# Shaping a minibinder for pyrroline-5-carboxylate reductase

The target is pyrroline-5-carboxylate reductase from Rhodobacterales, possibly just one domain of it.

Target sequence: MAEQLLFDVADELARESLAIFEKTGDEDIFQDVTKIIGASSQTLEEAYKTAVRVRRAEKRALEMLAQRRAELGSE

Starting binder: SSAEETRAIAAGLFARAASVAALLESADPSLSGKVSEFRRTLEEYERALPGITEEQVREFFRFFNRFLDSV

Structure prediction before any mutation:
Amino acid sequence: MAEQLLFDVADELARESLAIFEKTGDEDIFQDVTKIIGASSQTLEEAYKTAVRVRRAEKRALEMLAQRRAELGSE
Amino acid sequence: SSAEETRAIAAGLFARAASVAALLESADPSLSGKVSEFRRTLEEYERALPGITEEQVREFFRFFNRFLDSV
Repeated sequence: MAEQLLFDVADELARESLAIFEKTGDEDIFQDVTKIIGASSQTLEEAYKTAVRVRRAEKRALEMLAQRRAELGSE
Repeated sequence: SSAEETRAIAAGLFARAASVAALLESADPSLSGKVSEFRRTLEEYERALPGITEEQVREFFRFFNRFLDSV
């Protein structure tokens, strides 16, 4: 029997939204998705907004670590 | 059920919160104090997981977003 985690749904939407954002530079994608899911589920909306923020924070942290590694290697 | 869905959301969210807090502290050790405060509250929510309510999950979303905004 398949297990479904509602956070996984929100995170999948966040992943796809960020992929679109990376290609377009248009932050309106986040507001558009938030409005669509928020009309049906406040819990999913909050989970989505959180998942977007988490993934953006993770990306910044990984970029910071990558920069530190580059500085150590003098590459 | 709604209770099972709520617990499932919370379980995934708490696991992700622990992971991202550790990553942020690794990237910026000056965040150690903020991460310690966040972890204390996260542990309280983890203990509440078996009977967690939708209201508690919404409270955690707000708390987690405040933490993310502070870093």

All structures and binding effects described here are computed predictions, not laboratory measurements.

## Along the binder's first helix

Q: Judge the E5W/A8D/L24M mutant: does predicted binding to the target drop?

A: No, it holds steady. Binder E5 and A8 have no stable partners, whereas W5 rests on target Q4 and L5, and D8 also meets L5. Farther along helix 1, M24 settles against target A57 and A61, which the leucine only grazes. The added contacts bring no net gain, so the starting sequence remains the working design.

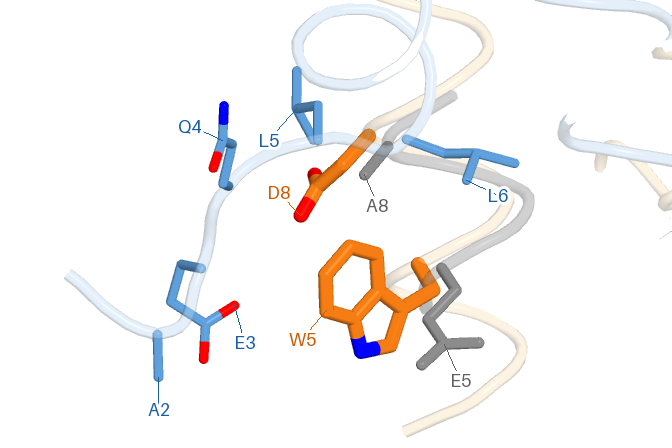
E5W and A8D beside target E3, Q4, L5 and L6, with old side chains in gray, new ones in orange and target residues in blue. The close-ups each come from a single predicted structure, whose polar contacts are dashed; a bond that most other predictions lack is treated as absent in the text.

Q: Evaluate A8M/R16H: better binder, worse binder, or equivalent?

A: Worse binder, the prediction says. Binder A8 has no lasting contact, but R16 forms salt bridges with target D11 and E58 and leans on V54. The mutant cannot be placed reliably on the target. A shorter, mostly neutral histidine would probably lose those bridges, though A8M may share the blame.

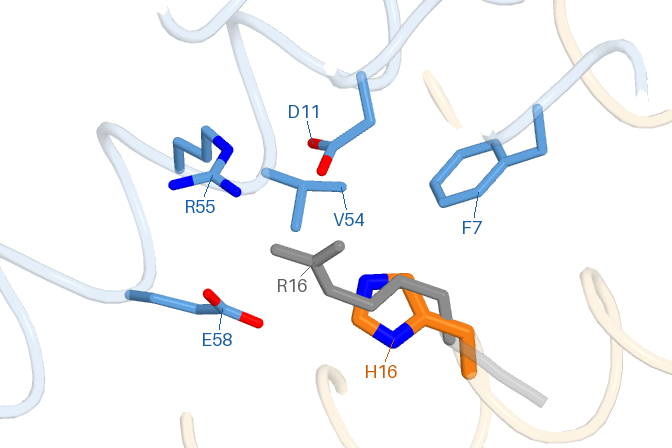
R16H with target F7, D11, V54, R55 and E58.

Q: If the working design acquires E5L, which way is binding expected to move?

A: Downward, most likely. Binder E5 has no steady hold on the target, and the leucine mutant's placement is uncertain. The contacts do not explain the loss, especially as tryptophan is tolerated here in the first mutant.

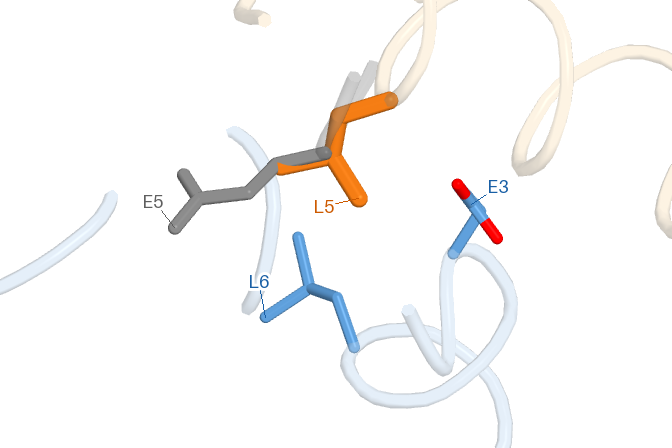
E5L near target E3 and L6.

Q: Judge V20M/E37R/F64I: does modelled binding drop?

A: No, it climbs. Binder M20 covers target V54 and E58, as the valine does. Position 37 on helix 2 stays out of contact, while I64 on helix 3 keeps target T50 but gives up V54. Elsewhere, binder L13, L24 and A27 gain packing, and R16 and F61 lose some. The longer, flexible methionine may help seat helix 1, but no substitution can be credited alone. All three enter the working design.

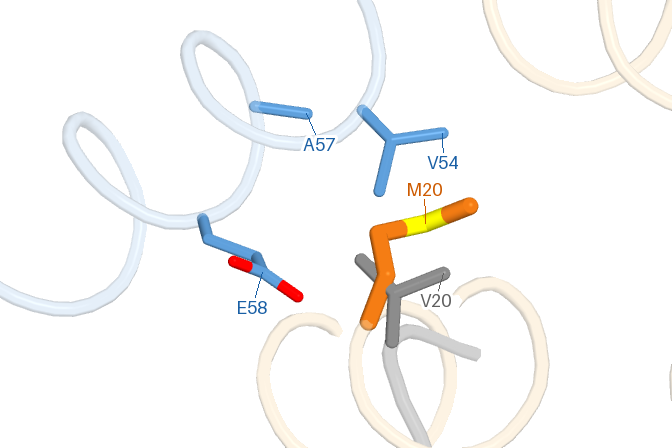
V20M with target V54, A57 and E58.

Q: Is S26R/A48L a better binder, a worse one, or equivalent?

A: A better binder, by prediction. Near the end of helix 1, S26 only brushes target L65 and R68. R26 lies against L65, plausibly using the hydrocarbon stretch of its side chain, despite the like charge of target R69 nearby. Binder position 48, on helix 2, makes no stable contact either way, although an indirect contribution is possible. Both substitutions are kept.

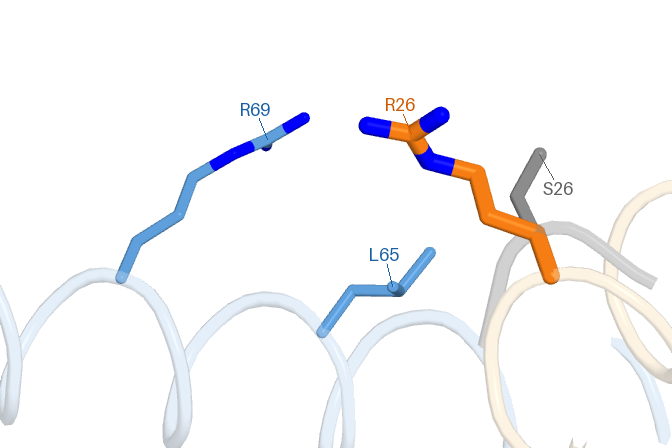
S26R beside target L65 and R69.

## Across the face of helices 1 and 3

Q: Suppose the working design takes on R26A/R58L/L68W. Where does predicted binding go?

A: Sharply downward, most likely. Binder R26 rests on target L65, R58 skims target Q42, T43 and E46, and L68 sits against target R53 and V54. No dependable complex emerges for the mutant. Lost packing at 26, lost charge at 58 or crowding at 68 could each be responsible.

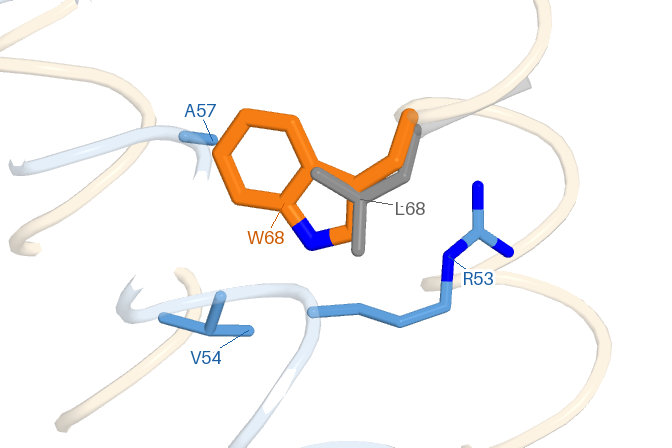
L68W overlaid on the earlier design's pose, with target R53, V54 and A57.

Q: Judge the G12E mutant: does computed binding drop?

A: Yes, it drops. Binder G12, on helix 1, makes only glancing contact with target F7. Glutamate puts a negative charge close to target D11, and repulsion is a reasonable explanation. Contacts also shift at the start of the helix, where binder E4 and E5 leave target E3 and L6.

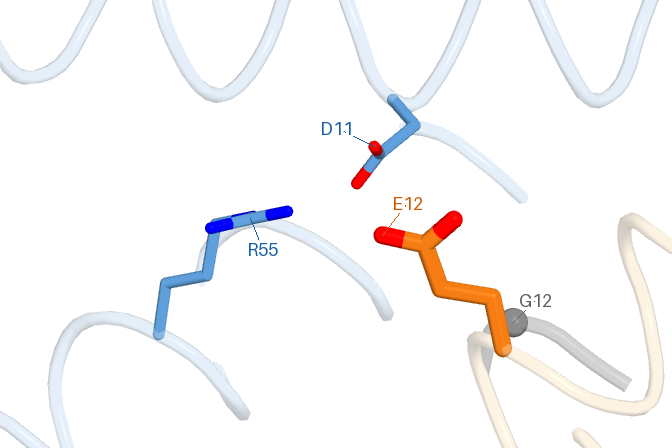
G12E near target D11 and R55, with the old binder overlaid on the new pose.

Q: Evaluate R16I/R26M/L68W: better, worse, or equivalent?

A: A much worse binder is predicted. Isoleucine cannot make binder R16's salt bridges to target D11 and E58, and the other substitutions alter residues resting on target L65, R53 and V54. The mutant's pose is too uncertain to read new contacts. Both mutants carrying L68W fare very badly, which casts suspicion on the bulky tryptophan without isolating it.

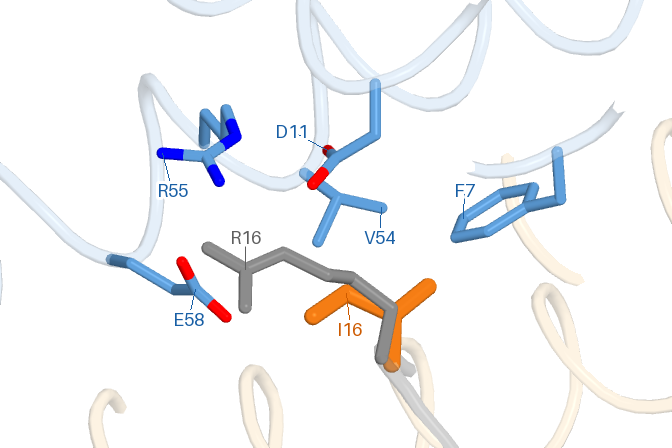
R16I overlaid on the earlier design's pose, with target F7, D11, R55 and E58.

Q: If F61Y joins the working design, which direction does modelled binding take?

A: Steeply downward, most likely. Binder F61, on helix 3, lies against target E46 and A47. Tyrosine keeps E46 but trades A47 for T50. The only chemical addition is a hydroxyl, so the site may lack either room or a hydrogen-bond partner for a polar tip on the ring.

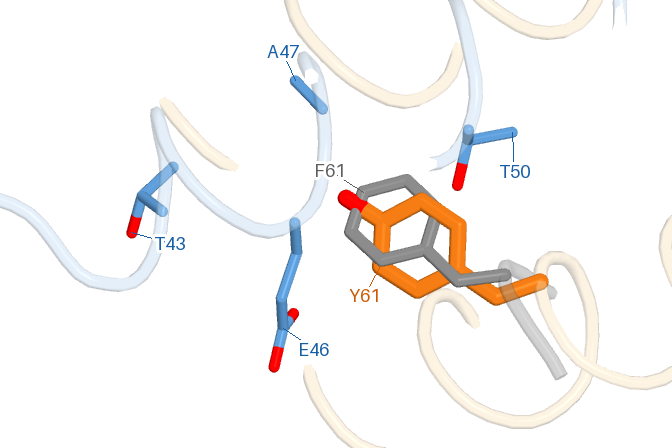
F61Y with target T43, E46, A47 and T50.

Q: Judge R16L/S19G/F61K: is binding predicted to fall?

A: Yes, it falls. Binder L16 exchanges the arginine's salt bridges for packing against target F7, A51, V54 and R55, and G19 loses the serine's light touch on target E58. Binder K61 gains a salt bridge to target E46 but leaves A47, while binder N65 loses its hydrogen bond to target T50. The new contacts apparently fail to repay these losses, and glycine may also loosen the helix.

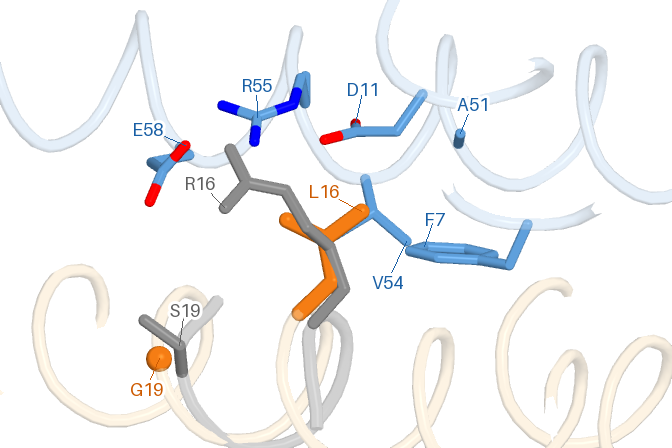
R16L and S19G with target F7, D11, A51, V54, R55 and E58.

## Around target T50

Q: Does N65F make a better binder, a worse one, or an equivalent one?

A: A far worse one, in the prediction. Binder N65, on helix 3, hydrogen-bonds to target T50 and R53. A phenylalanine side chain cannot supply such bonds and needs more space. Either could explain the result, but the mutant yields no trustworthy bound structure to check.

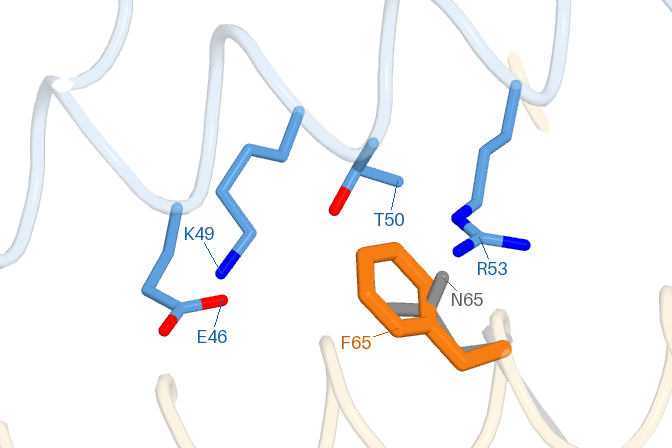
N65F with target E46, K49, T50 and R53.

Q: Give the working design I64F. Which way does predicted binding move?

A: Upward, most likely. Binder I64 touches only target T50, while phenylalanine spans T50 and V54, a helical turn apart. That wider nonpolar coverage probably helps, and binder L23 also regains target A61. The substitution restores the starting residue and is kept, suggesting that V20M/E37R/F64I succeeds in spite of its isoleucine.

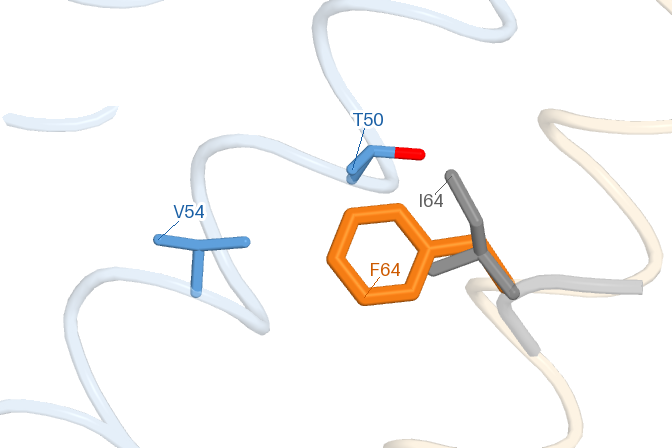
I64F beside target T50 and V54.

## From the tip of helix 1 to the central patch

Q: Judge the A27M mutant: does expected binding drop?

A: Yes, it drops a long way. At the end of helix 1, binder A27 tucks against target A61 and L65 while its backbone hydrogen-bonds to target R68. The mutant finds no convincing placement. Such a close approach probably leaves too little room for methionine.

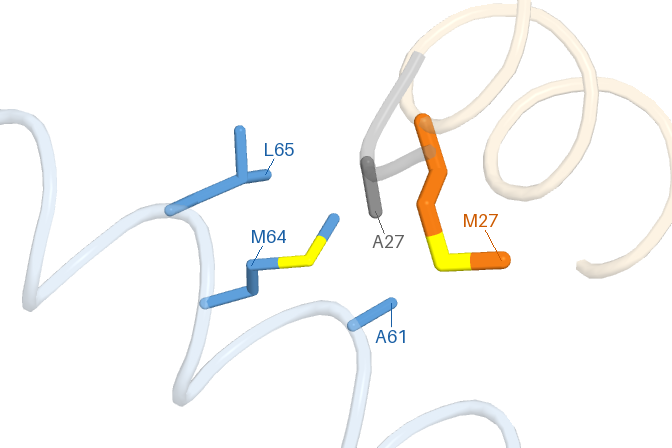
A27M with target A61, M64 and L65.

Q: Evaluate F61W/R62H: better binder, worse binder, or equivalent?

A: A much worse binder, as modelled. Binder F61 now nestles among target F7, E46, A47 and T50, and its neighbour R62 forms a salt bridge with that E46. Tryptophan may overfill the site and histidine may forfeit the bridge. With the mutant's pose unresolved and both changed together, neither cause is established.

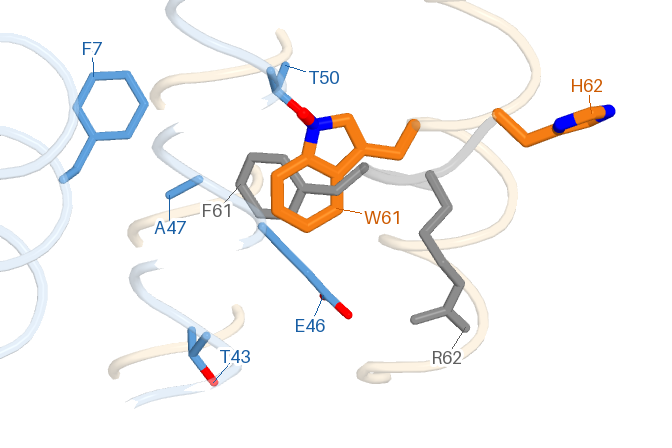
F61W and R62H with target F7, T43, E46, A47 and T50.

Q: Were the working design to acquire L13F/R16K/D69Q, where would computed binding head?

A: Far downward, most likely. In the working design's current model, binder R16 rests on target F7, which L13 just grazes, and binder D69 forms a salt bridge with target R53. The mutant's own contacts cannot be assigned with confidence. Disturbed packing around F7 and the loss of aspartate's charge are both plausible causes.

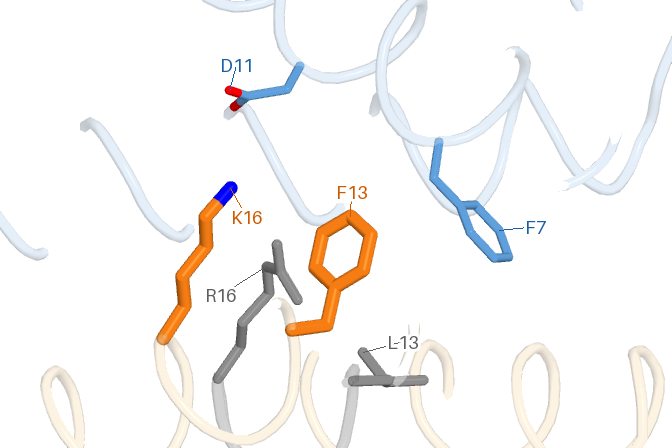
R16K and L13F near target F7 and D11.

Q: Judge N65Q: does predicted binding drop?

A: No, it climbs. Binder N65 hydrogen-bonds to target T50 and lies against T50 and R53. Glutamine preserves these contacts, adds packing with target K49 and hydrogen-bonds to target E46, including its backbone. One extra methylene seems to carry the same amide within reach of new partners. Binder E54 also gains a hydrogen bond to target T43, while binder R58 loses one to target Q42. The substitution is kept.

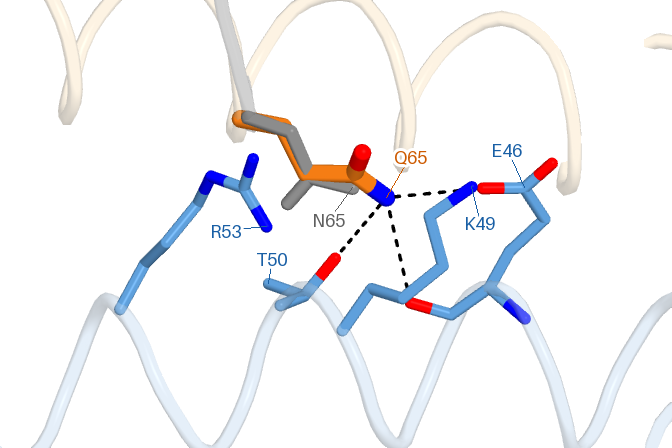
N65Q with target E46, K49, T50 and R53.

## The whole interface

The best design carries V20M/S26R/E37R/A48L/N65Q. It is predicted to bind far better than the starting binder, and its interface is modelled with confidence.

Best design: SSAEETRAIAAGLFARAASMAALLERADPSLSGKVSRFRRTLEEYERLLPGITEEQVREFFRFFQRFLDSV

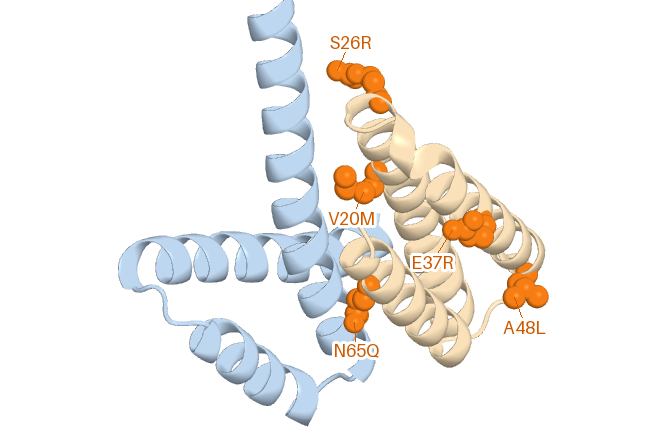
The whole complex, with the target in pale blue, the binder in pale orange and side chains that differ from the start as orange spheres.

The predictions favor a binder that lays helices 1 and 3 along the target's T43 to R68 stretch. On helix 3, they favor phenylalanine at 61 against target A47 and its neighbours, phenylalanine at 64 across target T50 and V54, and a hydrogen-bonding amide at 65, preferably glutamine. The best design also retains L68 and the salt bridges from R62 and D69 to target E46 and R53, though none of these is tested alone.

On helix 1, the favored pattern is methionine at 20 over target V54, A57 and E58, arginine at 26 along target L65, and a small alanine at 27. Arginine at 16 looks worth keeping, since every mutant replacing it fares worse. The evidence for 16, 20 and 26 comes only from combined substitutions.

The predictions argue against tyrosine at binder position 61, phenylalanine at 65, methionine at 27, leucine at 5 and a negative charge at 12, next to target D11. Tryptophan at 61 or 68 is also suspect, so added bulk is best reserved for places where the target appears to leave room for it.